# Side-chain substitutions in a minibinder against a nickel-type superoxide dismutase maturation protease

The starting design is an 89-residue minibinder with three helices and a long C-terminal tail, modelled against the nickel-type superoxide dismutase maturation protease of Actinomycetes.

Target sequence: MGATGDSAAPELRGPLVTVLVTGPSMVPTLRHGDSVLVRTGGRAVRPGDVVVAVFRSRPDLLVVKRAVRPQDGGWWLRGDNDLVADDSRAYGVADVRGRVLVRYWPRPGRMRRRRI

Starting design: DLEKIFKKAVKELKKIFKGAIKELKKNGDFDIDDLLKKLKKFFKEIIKLKEKEAKKKGVKLADLIKLLNNVFTEKGSEDDLESIGYIDQ

Predicted structure:
Amino acid sequence: MGATGDSAAPELRGPLVTVLVTGPSMVPTLRHGDSVLVRTGGRAVRPGDVVVAVFRSRPDLLVVKRAVRPQDGGWWLRGDNDLVADDSRAYGVADVRGRVLVRYWPRPGRMRRRRI
Amino acid sequence: DLEKIFKKAVKELKKIFKGAIKELKKNGDFDIDDLLKKLKKFFKEIIKLKEKEAKKKGVKLADLIKLLNNVFTEKGSEDDLESIGYIDQ
Repeated sequence: MGATGDSAAPELRGPLVTVLVTGPSMVPTLRHGDSVLVRTGGRAVRPGDVVVAVFRSRPDLLVVKRAVRPQDGGWWLRGDNDLVADDSRAYGVADVRGRVLVRYWPRPGRMRRRRI
Repeated sequence: DLEKIFKKAVKELKKIFKGAIKELKKNGDFDIDDLLKKLKKFFKEIIKLKEKEAKKKGVKLADLIKLLNNVFTEKGSEDDLESIGYIDQ
């Protein structure tokens, strides 16, 4: 997948991918420095899933957010951190690339459920 | 020594993830609870090792985990396990 300036987020190859989370938008569910395992197939995305996705308006960046509702063949996403609005409120619809299954570092655990 | 311990830890972590991938390819899914149990046990053992070595060398557990993640990134996705170094939130 392309380098900086190539306008494309990396593809998630294979059925499971490890991802290092940066930034604060999913606090308290995920924090900067968390390592997570992502599933690229299996069941369809549902409201409330934590997902790895690409906003259509920012095609070069892979992000992690919570899926709120389907929209325009993609998903409207929201960060769990109420102090941050760098999600669909700013960028619109995203295309989901995978579902976050578990955090495995620093504290292994399942994704926290959250009412949306 | 520390290098030998680190290489063993990397091998163990890769084995855990490769096991999940093998199960997924065979059955179309895998047992997330079993995977999480194995990961919890693995990191508990790494924490015990850090406590034993803390007096001797000062290696931080976070640095070891960062190296483990980087090893997956450097080796690529040859075994159907890919690691992406970071993700923008």

Helix 1 and the following loop lay F17, I21, L24 and F30 across a largely hydrophobic surface that includes target L16, L37 and L101. Helices 2 and 3 gather around target Y104 and W105, while the tail pairs its backbone with target T18, L20 and T22. All structures and effects on binding are computational judgements from a structure prediction model, not measurements. Each candidate is compared with the baseline, the best design up to that point.

(1) The substitutions L36->F, E82->Q and D88->K are together predicted to be neutral. Binder F36 extends the leucine's contacts to target R110, and Q82 adds a hydrogen bond to the backbone of target E11, but the charge reversal at position 88 removes a salt bridge with target R58. Gains and losses may cancel, and the starting design remains the baseline.

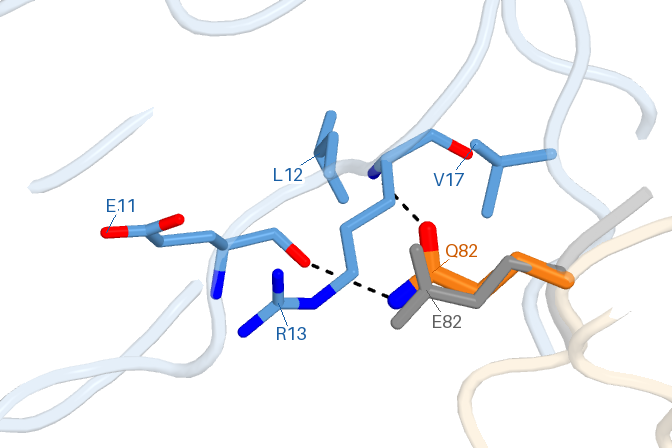
E82->Q beside target E11, L12, R13 and V17, with the old side chain gray, the new one orange and target residues blue. Dashes in these pictures mark polar contacts in a single prediction; a bond that most other predictions lack is treated as absent in the text.

(2) With F43->S, N69->A and E82->Q, computed binding goes up sharply, and all three are carried forward. Binder S43 gives up the ring's contact with target Y104, but stays against W105 and hydrogen-bonds to the backbone of target P106. Binder A69 loses hydrogen bonds to target S35 and Y104, while Q82 again reaches the backbone of target E11. Smaller side chains may let the helices settle around target W105, which binder F42 now meets, although no single substitution can be credited.

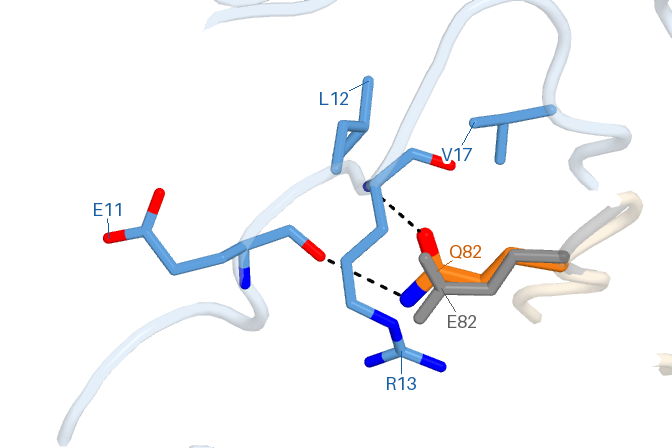
E82->Q with target E11, L12, R13 and V17.

(3) Combining F17->V, I21->Q and D88->E is predicted to be deleterious. Valine retains target Y104 but cannot reach T18 and L37 as the ring does. Binder Q21 hydrogen-bonds to the backbone of target L16, and E88 rests against target T22. These additions apparently fail to offset the reduced hydrophobic cover and the loss of the bond from binder S43 to target P106.

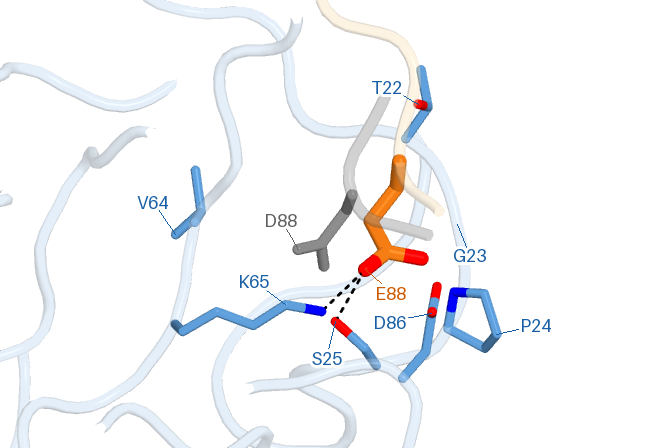
D88->E near target T22 to S25, V64 and K65.

(4) Computed binding goes down with I5->L, L68->A and I87->E. Binder position 5 has no stable target contact in either form. Alanine at 68 loses the leucine's contact with target W105, and E87 lacks the isoleucine's backbone hydrogen bond to target T22. Either loss could account for the decline.

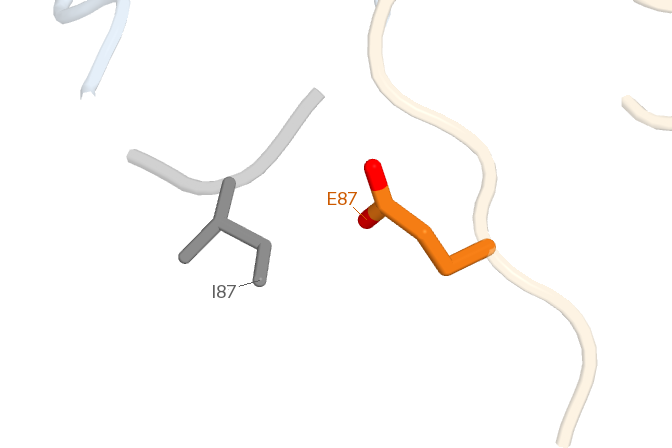
I87->E, with the old binder overlaid on the new pose and no target residue near enough to draw.

(5) On its own, F72->A lowers computed binding. The phenylalanine in helix 3 lies against target T18 and Y104, whereas alanine only grazes T18. A methyl group is probably too short to fill the space between the helix and these residues.

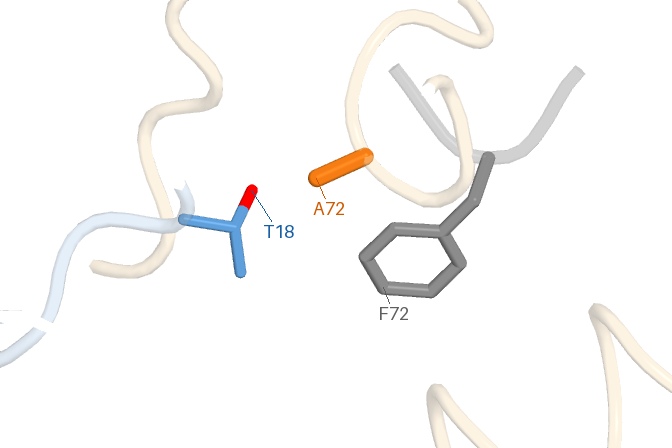
F72->A beside target T18, with the old binder overlaid on the new pose.

(6) The tail substitutions S83->K and D88->S are predicted to be deleterious. Lysine trades the serine's hydrogen bond to target T18 for contact with target L20, while position 88 remains marginal to the interface. The lost bond is the likelier cause, since a long, flexible lysine is a poor substitute for a hydroxyl held close to the backbone.

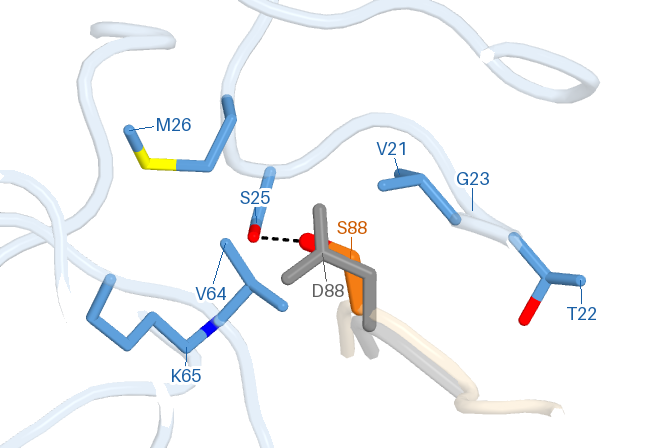
D88->S near target V21, T22, G23, V64 and K65.

(7) A candidate carrying F17->L, I65->A and Y86->L shows lower computed binding. Binder L17 keeps target L37 but loses T18 and Y104, and A65 loses target P106 and a backbone hydrogen bond to W105. Binder L86 gains hydrophobic contacts with target V19, L62 and V64, but these seem insufficient to repay the thinner packing along the helices.

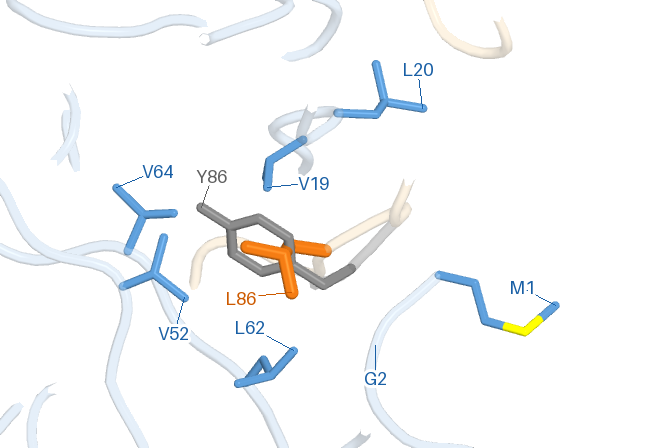
Y86->L among target V19, L20, V52, L62 and V64.

(8) Together, A20->M, I21->N and F72->Y are predicted to be strongly deleterious. Binder M20 reaches target L16 and L37, but N21 largely withdraws from L16, and binder F17 loses L37. Binder Y72 only brushes target T18 and Y104. The methionine may crowd its neighbours, and the new polar groups may suit this surface poorly; the effects cannot be separated.

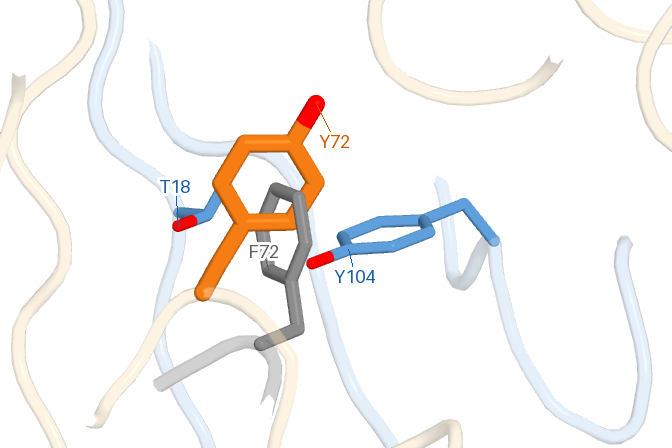
F72->Y with target T18 and Y104.

(9) Pairing F72->E with S83->K sends computed binding down. Glutamate keeps none of the ring's contacts with target T18 and Y104, and lysine again forfeits the serine's hydrogen bond to T18. Both changes loosen the hold on the same threonine, which plausibly explains the result.

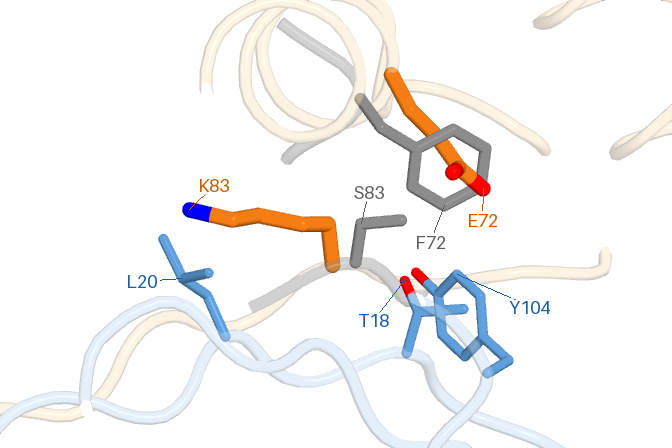
F72->E and S83->K with target T18, L20 and Y104.

(10) Taken alone, I87->E is predicted to be deleterious. The backbone hydrogen bond to target T22 disappears, as in candidate 4. In the starting pose the isoleucine lies among target V19, V52, L62 and V64, so a carboxylate may keep the tail from settling on this nonpolar patch.

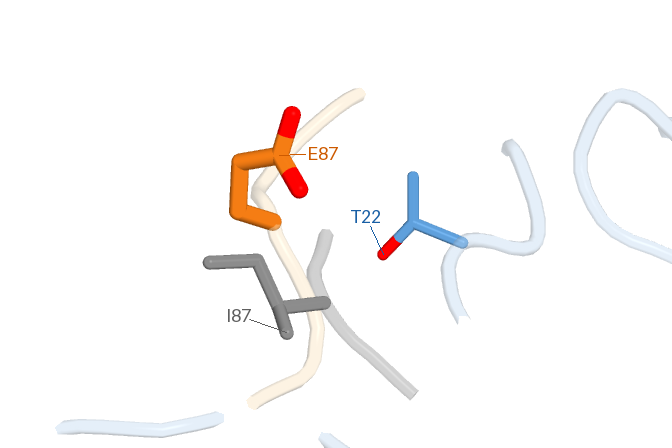
I87->E beside target T22.

(11) L13->R with E78->D is predicted to be beneficial, and both enter the baseline. Binder R13 preserves the leucine's contact with target Y104 and adds hydrogen bonds to target T18 and Y104. Arginine suits such a site, having an aliphatic stem to lie against a ring and a tip that donates hydrogen bonds. Binder D78 only skims the target's own R13, so position 13 is the likelier contributor, though it is not isolated.

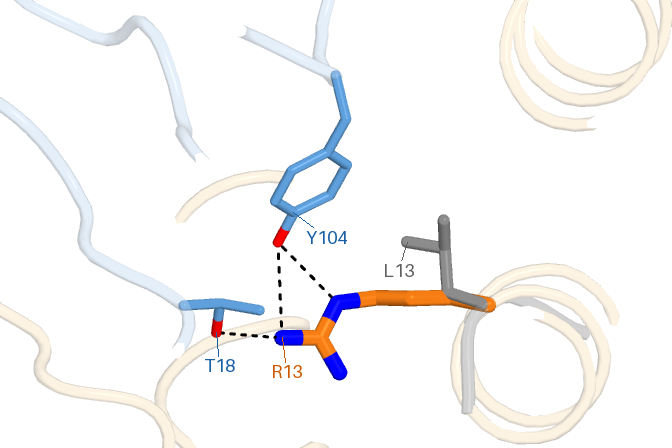
L13->R with target T18 and Y104.

(12) After F30->R, computed binding goes down steeply. The phenylalanine, in the loop following helix 1, bridges target L16 and L101, whereas arginine finds no lasting partner. New salt bridges from binder D29 to target R39 and R99 do not compensate, suggesting that covering the leucines matters more than nearby charge pairing.

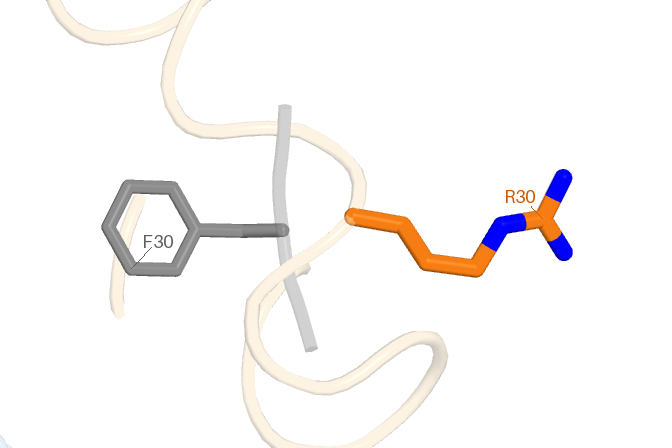
F30->R, with the old binder superposed on the new pose and no target residue within drawing range.

(13) The combination of R13->L and Q82->P is predicted to be highly deleterious. Binder position 13 loses its hydrogen bonds to target T18 and Y104. Proline retains backbone pairing with target T18, but gives up the glutamine's bonds to the backbone of target E11 and R13 and its contact with V17. Simultaneous losses in helix 1 and the tail may explain the size of the drop.

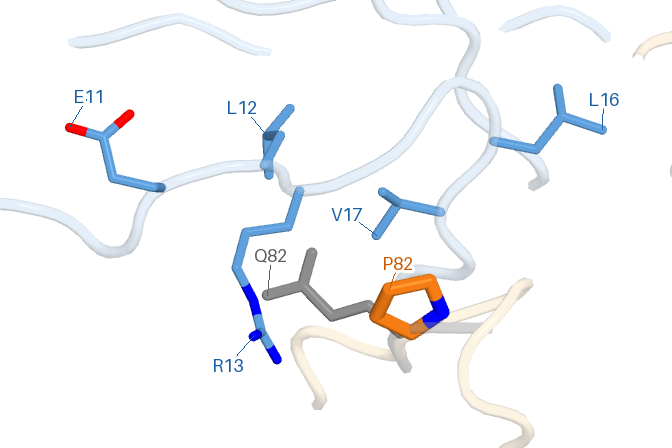
Q82->P near target E11, L12, R13, L16 and V17.

(14) Y86->F leaves computed binding essentially unchanged and is not retained. Either ring rests against target T22, so the tyrosine hydroxyl appears dispensable at this tail position.

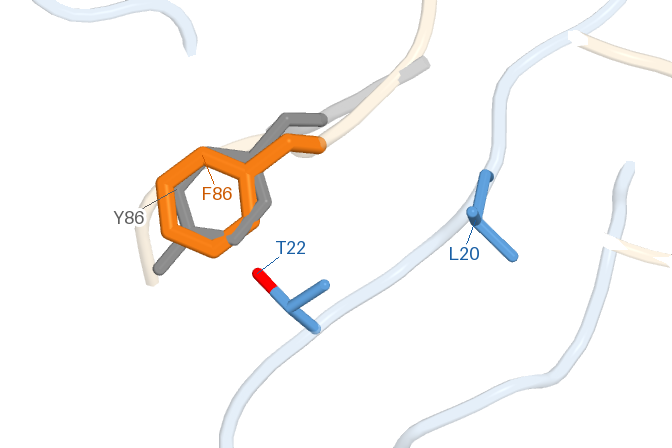
Y86->F with target L20 and T22.

(15) With L24->N, G85->L and D88->I, computed binding goes down by a large margin. Binder N24 hydrogen-bonds to target R39 but abandons P15 and L16, and binder I21 also loses target L16. Position 85 stays peripheral, while I88 gains contact with target L61 and backbone pairing with L62. Uncovering the patch around target L16 is the most plausible cause.

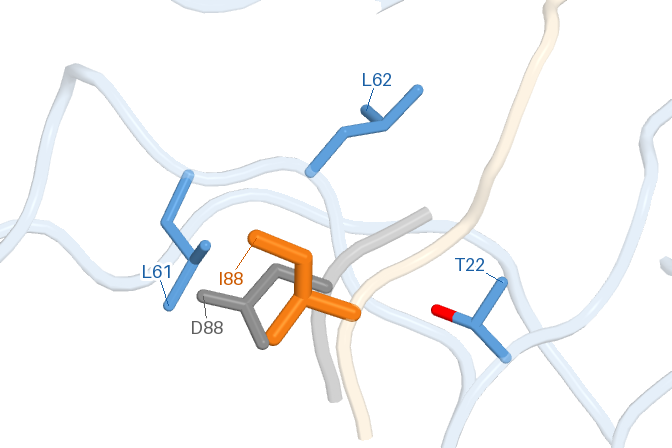
D88->I with target T22, L61 and L62.

(16) L39->M and S77->W are jointly predicted to be deleterious. Binder M39 keeps target Y104 and adds P108, while W77 makes no persistent contact. Binder I32 loses target V102, but other contacts form, and the pattern does not clearly explain the decline.

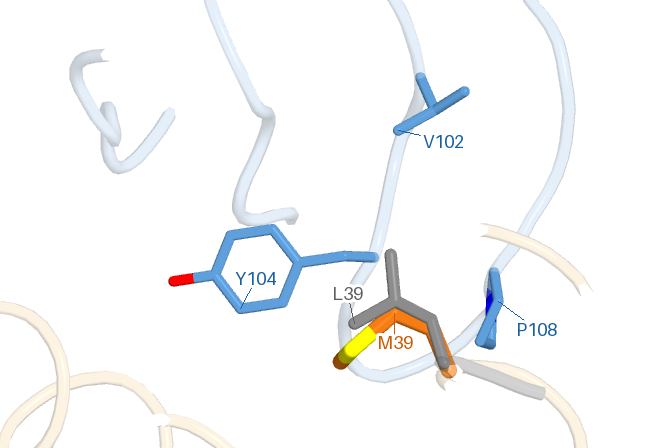
L39->M among target V102, Y104 and P108.

(17) The single substitution K50->L raises computed binding and is carried forward. The lysine in helix 2 has no stable target partner, whereas leucine lies against target W105. With no other contact changing, the gain probably comes from fuller hydrophobic enclosure of the indole ring.

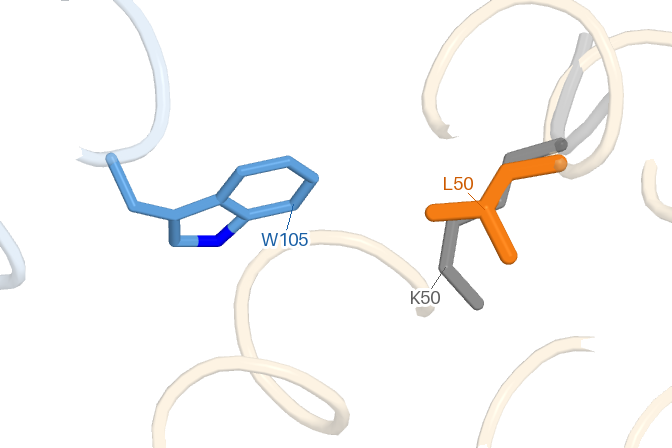
K50->L beside target W105.

(18) Computed binding goes down when R13->L, A69->H and Q82->E are combined. Leucine again lacks the hydrogen bonds to target T18 and Y104, and glutamate loses the bond to the backbone of target E11. Binder H69 gains contact with target L20 and G33, but its bulk may disturb neighbouring binder F72, which loses target Y104.

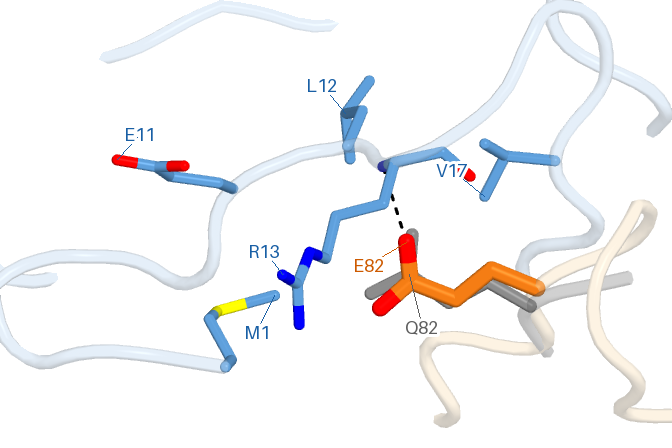
Q82->E near target M1, E11, L12, R13 and V17.

(19) By itself, Q82->E is predicted to be neutral, so glutamine stays. Glutamate loses the bond to target E11 but preserves the contacts with target R13, V17 and T18. That bond therefore seems to matter little, which points to the accompanying substitutions as the main causes in candidates 2 and 18.

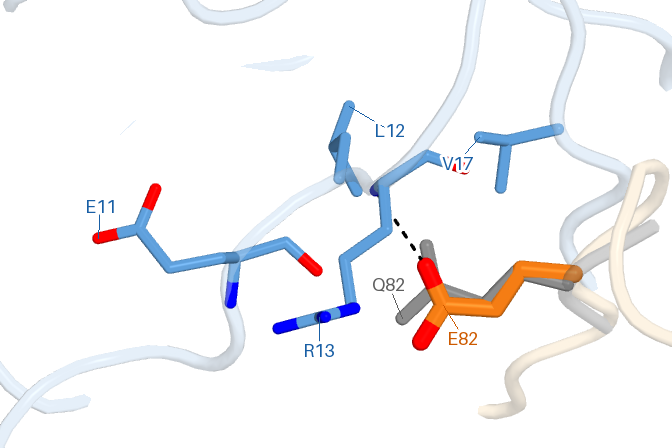
Q82->E with target E11, L12, R13 and V17.

The best design overall is candidate 17, which carries L13->R, F43->S, K50->L, N69->A, E78->D and E82->Q. Its computed binding is far above that of the starting design, and its interface is predicted with confidence.

Final design: DLEKIFKKAVKERKKIFKGAIKELKKNGDFDIDDLLKKLKKFSKEIIKLLEKEAKKKGVKLADLIKLLANVFTEKGSDDDLQSIGYIDQ

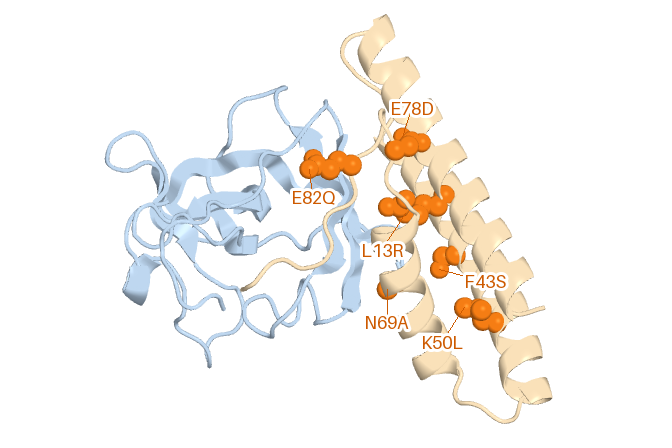
The final complex, with the target pale blue, the binder pale orange and side chains that differ from the start as orange spheres.

Against this target, the predictions favor broad hydrophobic cover of two patches. Around target L16, L37 and L101, they prefer phenylalanine at binder positions 17 and 30 and aliphatic side chains at 21 and 24. Around target Y104 and W105, they favor binder F72 and an enclosure that includes L50, I65 and L68, with small residues at 43 and 69 supported only as part of a combined change.

The favored polar contacts converge on target T18, with hydrogen bonds from binder R13 and S83, although neither residue is varied alone. The modelled tail pairs with the target backbone from T18 to T22 and prefers isoleucine to glutamate at 87, while accepting glutamine or glutamate at 82 and tyrosine or phenylalanine at 86. The predictions argue against charge at binder positions 30 and 87, against shrinking the ring at 72 and, less directly, against a smaller residue at 17, a polar one at 72 or proline at 82. Candidates that trade hydrophobic cover for a new hydrogen bond or salt bridge near target L16 consistently show lower computed binding.